# Reading a nanobody interface on PdxR

The starting design is a nanobody that rests mainly through its CDR3 loop on the GntR-type helix-turn-helix domain of PdxR, a regulator of pyridoxine biosynthesis in Corynebacterium glutamicum.

Target: TSIPTQLTEQIRRLVARGILTPGDPLPSSRSLSTQLGVSRGSVVTAYDQLAGEGYLSTARGSGTTINPD

Starting nanobody: DVQLVESGGGSVQAGGSLRLSCAASGKTFSINAMGWFRQAPGKEREGVAAGITSSGNTYYADSVKGRFTVSLDNAENTVYLQMNSLKPEDTALYYCAAFEHVLPNLFTAKSVDYWGQGTQVTVSS

The two are predicted to dock like this:
Amino acid sequence: TSIPTQLTEQIRRLVARGILTPGDPLPSSRSLSTQLGVSRGSVVTAYDQLAGEGYLSTARGSGTTINPD
Amino acid sequence: DVQLVESGGGSVQAGGSLRLSCAASGKTFSINAMGWFRQAPGKEREGVAAGITSSGNTYYADSVKGRFTVSLDNAENTVYLQMNSLKPEDTALYYCAAFEHVLPNLFTAKSVDYWGQGTQVTVSS
Repeated sequence: TSIPTQLTEQIRRLVARGILTPGDPLPSSRSLSTQLGVSRGSVVTAYDQLAGEGYLSTARGSGTTINPD
Repeated sequence: DVQLVESGGGSVQAGGSLRLSCAASGKTFSINAMGWFRQAPGKEREGVAAGITSSGNTYYADSVKGRFTVSLDNAENTVYLQMNSLKPEDTALYYCAAFEHVLPNLFTAKSVDYWGQGTQVTVSS
């Protein structure tokens, strides 16, 4: 299983469990890739997938946050 | 299902060292990070250290940085905590924890997927 797929699934689970709630910030893709020791591209791919699924939004100046519902 | 079994606790004088071990068994393929929490009498359980199984990256509470080292043996599904320069305030029940995620800012008690039963560490002055 690819790293972007694993990360996407893990974040989905945290939202479903209520650990990540609407408005909660996620680390930037650069910061998270450094913390995890993975390519930034892998994190961007996961964040893009989650954004496409409606889980998160990225706004200039506001970073990446968990969407309502 | 996953079971976690800690060992290595005990009593030691201040300045001493202990090494804790925690072995995971069961459906361990779902474990993405392992770590340690501790709870002193009358206090809330707090995170101590954690490591990500895939990268080996580690994270520590400020109070233990430079004194404790977490390490993982992926082949044995085992996490260790080497505790050096122990202080009386390190006295606590130490719990092994396993996470089904890798987000370091969420290595908190609320996101733990599996807990061990705990092993006592007592540091006398």

Numbering runs sequentially along each chain, without an antibody scheme. All structures and binding changes here are computed, and none is confirmed by experiment.

In CDR3, H101, V102, L103, P104 and L106 cover a largely hydrophobic target patch that includes L14, L20, L32 and L36, while E100 and D113 pair with the target's R13 and R17. CDR2 meets the helix end at target Q35 and L36, and N32 in CDR1 hydrogen-bonds to target Q10.

Every swap is in the nanobody, and each mutant is compared with the template, the best design so far.

## V102→S

Problem: Say whether V102→S, in CDR3, raises predicted binding.

Solution: It doesn't; it lowers it sharply. V102 leans on target L36 while its backbone hydrogen-bonds to target Q10. With serine, no reliable pose emerges. A small polar side chain probably cannot replace valine's hydrophobic cover, and V102 stays.

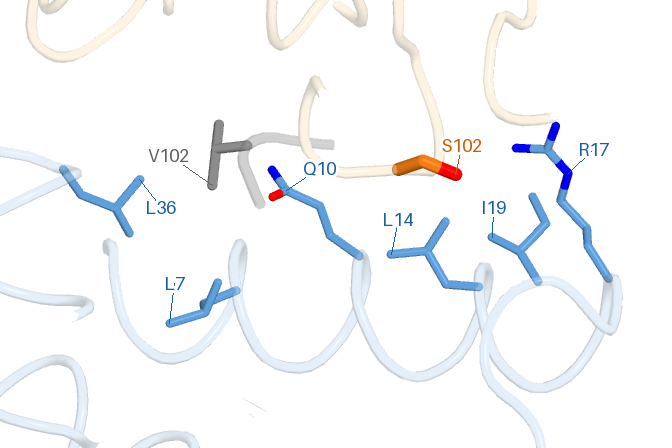
V102→S is overlaid on the earlier pose near target Q10, L14 and L36, with the old side chain gray, the new one orange and target residues blue. These views use one predicted model apiece and draw its polar contacts as dashes; the discussion ignores those that don't recur across predictions.

## L106→F

Problem: Is L106→F, in CDR3, expected to increase affinity?

Solution: No; little change is expected. Leucine touches target L20, and the larger ring also reaches I19 and D24. Other contacts shift both ways, including loss of the V102 hydrogen bond to target Q10, so gains and losses may cancel. The template keeps leucine.

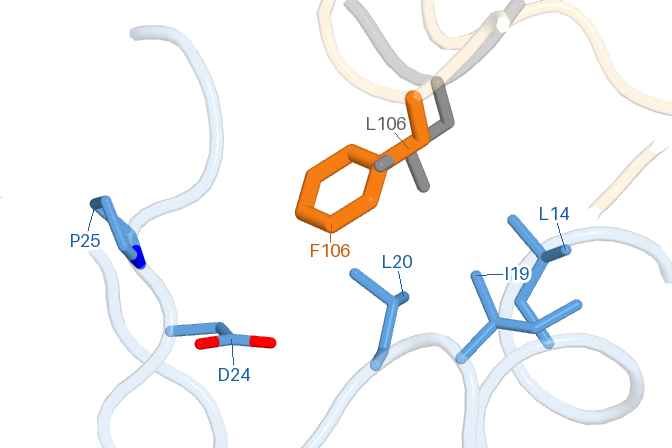
L106→F is shown beside target I19, L20 and D24.

## S55→D and E100→D

Problem: Is S55→D in CDR2 with E100→D in CDR3 a gain-of-affinity pair?

Solution: No, it reduces predicted affinity. In the template, S55 grazes target L36 and E100 forms a salt bridge with target R13. The mutant's placement is uncertain. A charge beside leucine or a shorter reach toward arginine could be responsible, and neither swap is kept.

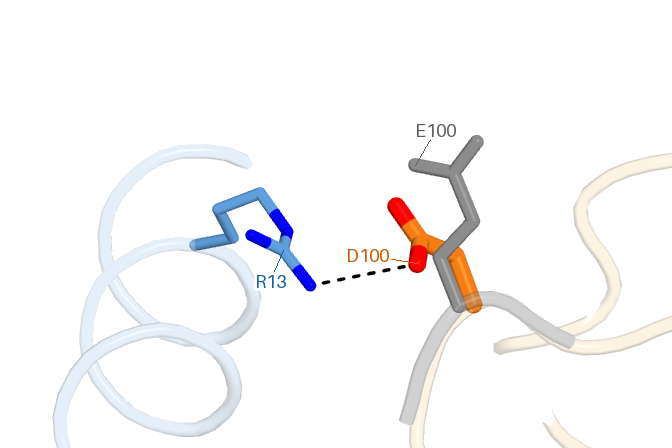
E100→D is shown with target R13.

## N57→Y

Problem: Does the nanobody bind better with N57→Y, in CDR2?

Solution: Yes, better, by prediction. Asparagine hydrogen-bonds to the backbone of target Q35, whereas tyrosine lies against that residue. The ring's broad surface may outweigh the lost bond, even though Y59 also loses its bond to that backbone and H101 leaves target Q10. This mutant becomes the template.

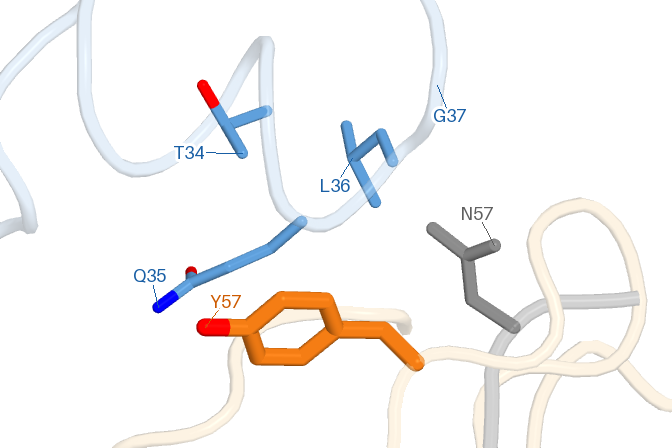
N57→Y is shown near target T34, Q35 and L36.

## L106→Y

Problem: What happens to affinity when L106→Y is introduced into CDR3?

Solution: Predicted affinity rises. Tyrosine preserves the contact with target L20 and adds a hydrogen bond to the backbone of target P25. New bonds also link S54 to target L36 and K110 to target R17. Phenylalanine brought no gain, which points to the hydroxyl, although that comparison used an earlier template. Y106 is carried forward.

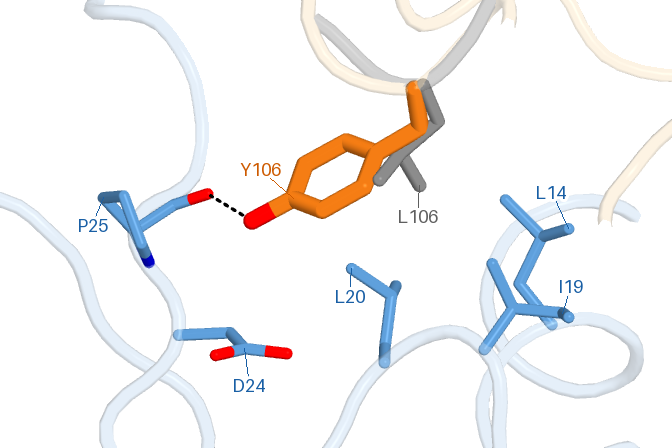
L106→Y is shown with target L20, D24 and P25.

## E100→V and L103→I

Problem: If you tried E100→V with L103→I, both in CDR3, what would you anticipate?

Solution: Essentially no change in predicted binding. In this template E100 only brushes target Q10 and R13, as does valine. Isoleucine retains leucine's contacts with target I11, L14 and P27 but misses L32. Small packing gains at H101 and Y106 may compensate. The template stands.

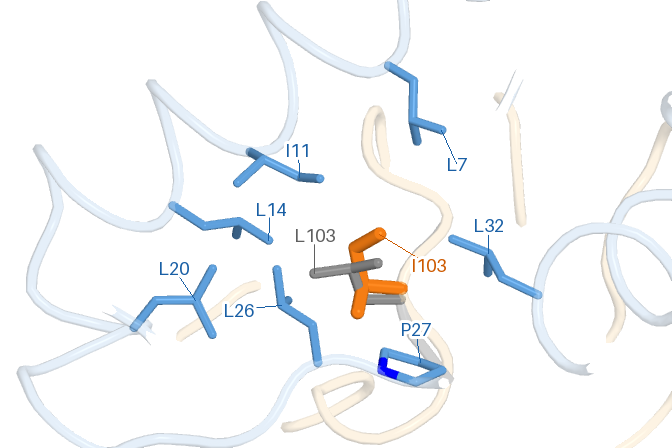
L103→I is shown among target I11, L14, P27 and L32.

## Y59→R and L103→F

Problem: Say whether Y59→R in CDR2 with L103→F in CDR3 raises predicted binding.

Solution: It does. Y59 touches and hydrogen-bonds to target Q35, while arginine finds no lasting partner. F103 meets the same target residues as leucine: I11, L14, P27 and L32. Fuller occupation of this hydrophobic pocket is a plausible reason, but neither swap is tested alone. Both enter the template.

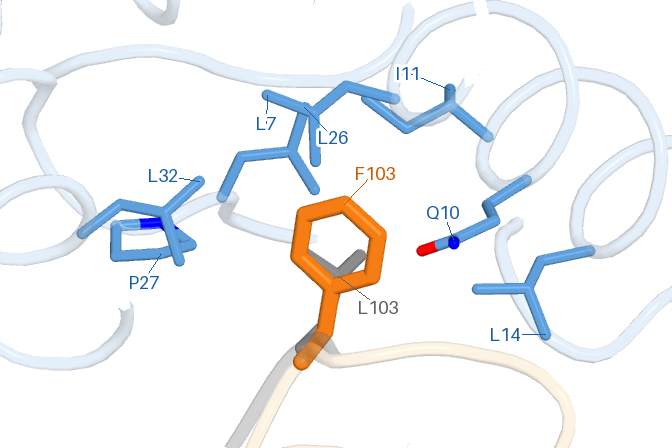
L103→F is shown among target I11, L14, P27 and L32.

## F29→S and P104→T

Problem: Is F29→S in CDR1 with P104→T in CDR3 expected to increase affinity?

Solution: No; a large decrease is expected. F29 has no persistent target contact, whereas P104 rests on target Q35. The mutant cannot be placed with confidence. The proline swap is the likelier suspect, but this pair alone cannot settle that. The template is unchanged.

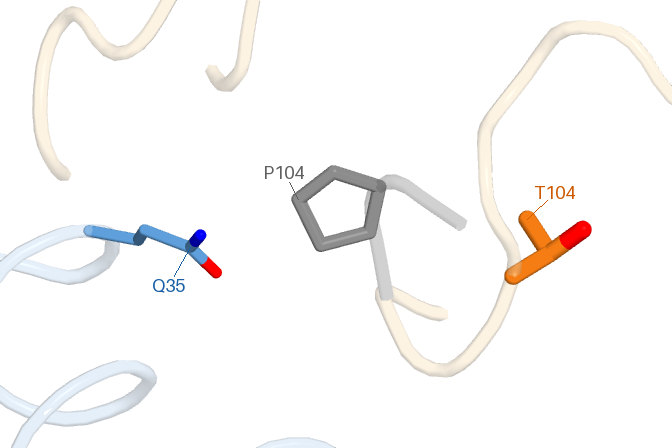
P104→T is overlaid on the earlier pose beside target Q35.

## P104→T

Problem: Is P104→T by itself a gain-of-affinity swap?

Solution: No, it greatly reduces predicted affinity. Again there is no dependable pose, so this swap suffices to reproduce the pair's loss. Besides touching target Q35, proline restricts the backbone and may hold CDR3 in shape in this sequence. The template retains it.

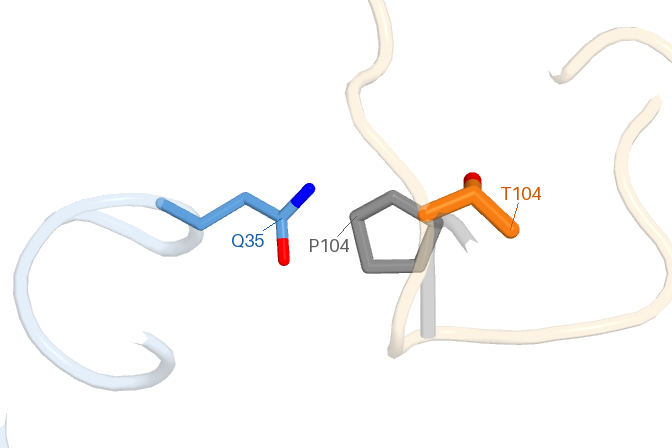
P104→T is shown with target Q35.

## Y106→F and K110→T

Problem: Does the nanobody bind better with Y106→F and K110→T, both in CDR3?

Solution: No, it is predicted to bind far worse. Phenylalanine still touches target L20 but has no hydroxyl for the P25 backbone. T110 loses the backbone hydrogen bond that K110 makes to target R17, and D113 loses its salt bridge to target R13. These polar losses may add up, though the swaps' shares are unknown. Both are discarded.

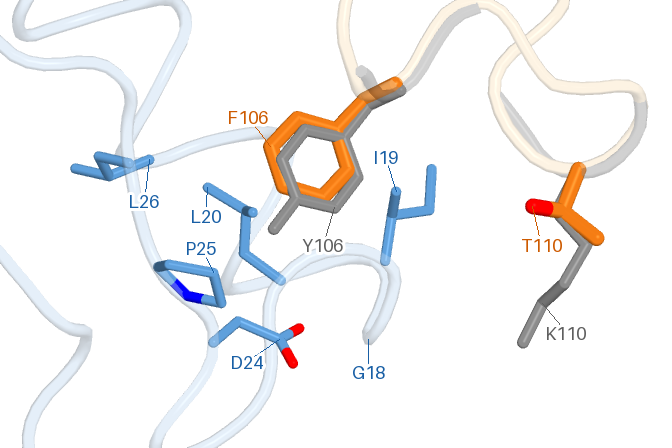
Y106→F and K110→T are shown near target I19, L20 and P25.

## F29→S

Problem: What happens to affinity when F29→S alone is introduced into CDR1?

Solution: Predicted affinity holds steady. Neither side chain engages the target consistently, which supports P104→T as the cause of the earlier pair's decline. F29 remains.

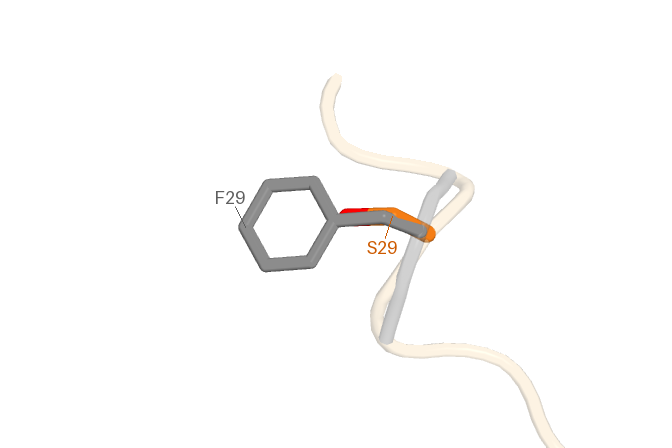
F29→S is shown, with no target residue near enough to draw.

## N32→Y and D113→E

Problem: If you tried N32→Y in CDR1 with D113→E in CDR3, what would you anticipate?

Solution: A steep decline in predicted binding. N32 lightly touches target Q10, and tyrosine makes no stable contact. D113 bridges target R13 and R17, but the longer glutamate holds only R17, and E100 also loses R13. New contacts from I31 to target I3, Q6 and L7 apparently fail to compensate. Losing R13 may matter most, though neither swap is isolated. The template stands.

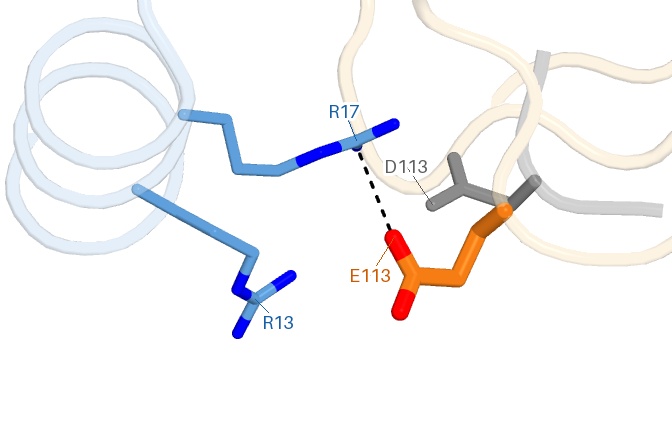
D113→E is shown with target R13 and R17.

## I52→H and Y106→Q

Problem: Say whether I52→H in CDR2 with Y106→Q in CDR3 raises predicted binding.

Solution: It doesn't; it lowers it. Histidine keeps isoleucine's contact with target L36 and adds Q35, but brings a more polar group against leucine. Glutamine reaches target L20 without tyrosine's bond to P25. Either change could be costly, and neither is adopted.

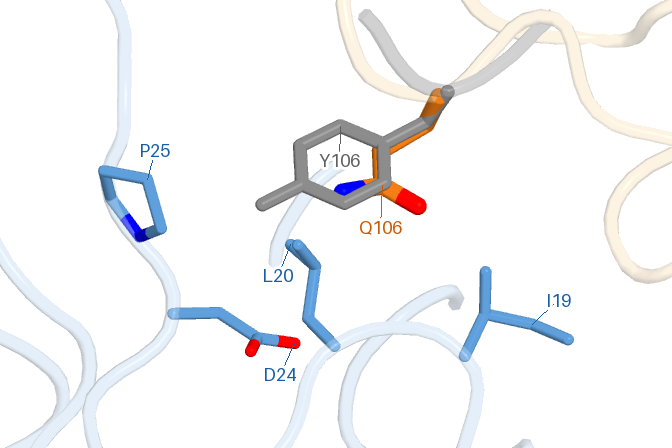
Y106→Q is shown near target L20, D24 and P25.

## Y57→D and Y106→L

Problem: Is Y57→D in CDR2 with Y106→L in CDR3 expected to increase affinity?

Solution: No; a large decrease is expected. The swaps remove the ring lying on target Q35 and the ring that touches L20 and bonds to P25. No trustworthy pose results. Each tyrosine improved the prediction on arrival, so both losses probably count, and the template keeps them.

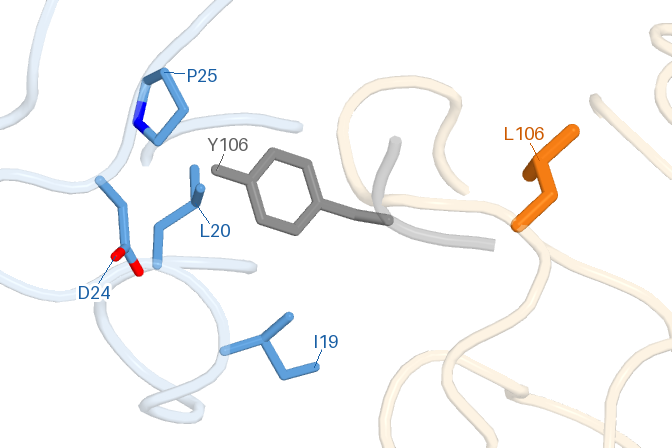
Y106→L is overlaid on the earlier pose near target L20 and P25.

## P104→T and N105→Q

Problem: Is P104→T with N105→Q, both in CDR3, a gain-of-affinity pair?

Solution: Yes, predicted affinity improves greatly. T104 only skims target Q35, where proline packed. N105 has no regular partner, while Q105 lightly touches target P25, L26 and P27, and F103 now also reaches L26. These modest changes hardly explain so large a gain.

Since P104→T alone is strongly unfavorable on the same template, its effect depends on its neighbor. Perhaps the pair lets the loop settle differently; N105→Q alone is untested. Both swaps join the template.

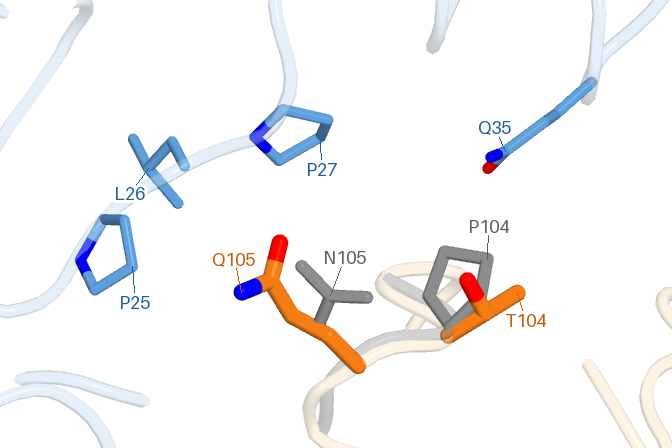
P104→T and N105→Q are shown with target P25, L26, P27 and Q35.

## E100→Y

Problem: Does the nanobody bind better with E100→Y, in CDR3?

Solution: No, about the same, by prediction. The salt bridge to target R13 gives way to ring packing against that arginine, and N32 loses its bond to target Q10. Aromatic contact may roughly replace the charge pair. E100 stays.

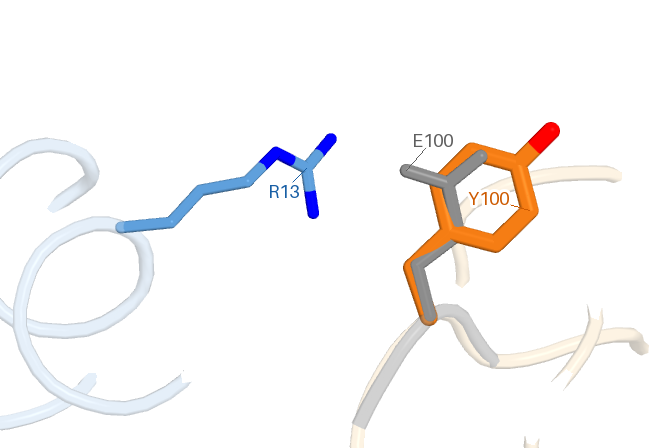
E100→Y is shown with target R13.

## The resulting design

The best design carries N57→Y, Y59→R, L103→F, P104→T, N105→Q and L106→Y. It is predicted to bind far better than the start, with a confidently modelled interface.

Final nanobody: DVQLVESGGGSVQAGGSLRLSCAASGKTFSINAMGWFRQAPGKEREGVAAGITSSGYTRYADSVKGRFTVSLDNAENTVYLQMNSLKPEDTALYYCAAFEHVFTQYFTAKSVDYWGQGTQVTVSS

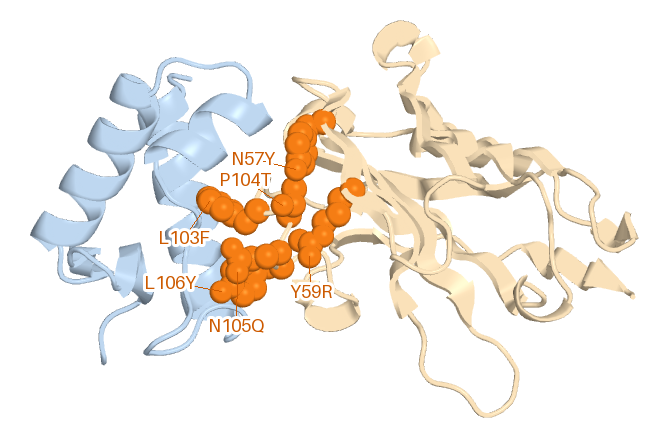
The final complex shows the target in pale blue, the nanobody in pale orange and the side chains changed from the start as orange spheres.

## What this target wants

The predictions favor a hydrophobic center: V102 and I52 against target L36, and F103 among target I11, L14, L26, P27 and L32. They favor tyrosines on either side, with Y57 lying on target Q35 and Y106 touching L20 while bonding to the P25 backbone.

The preferred polar edge keeps D113 paired with target R13 and R17, and the backbones of V102 and K110 bonded to target Q10 and R17. Position 100 appears more forgiving, and position 29 tolerates serine.

The predictions argue against serine at 102, against combinations that remove either tyrosine or loosen the hold of D113 on the arginines, and against T104 without Q105. Those two neighbors are best judged together.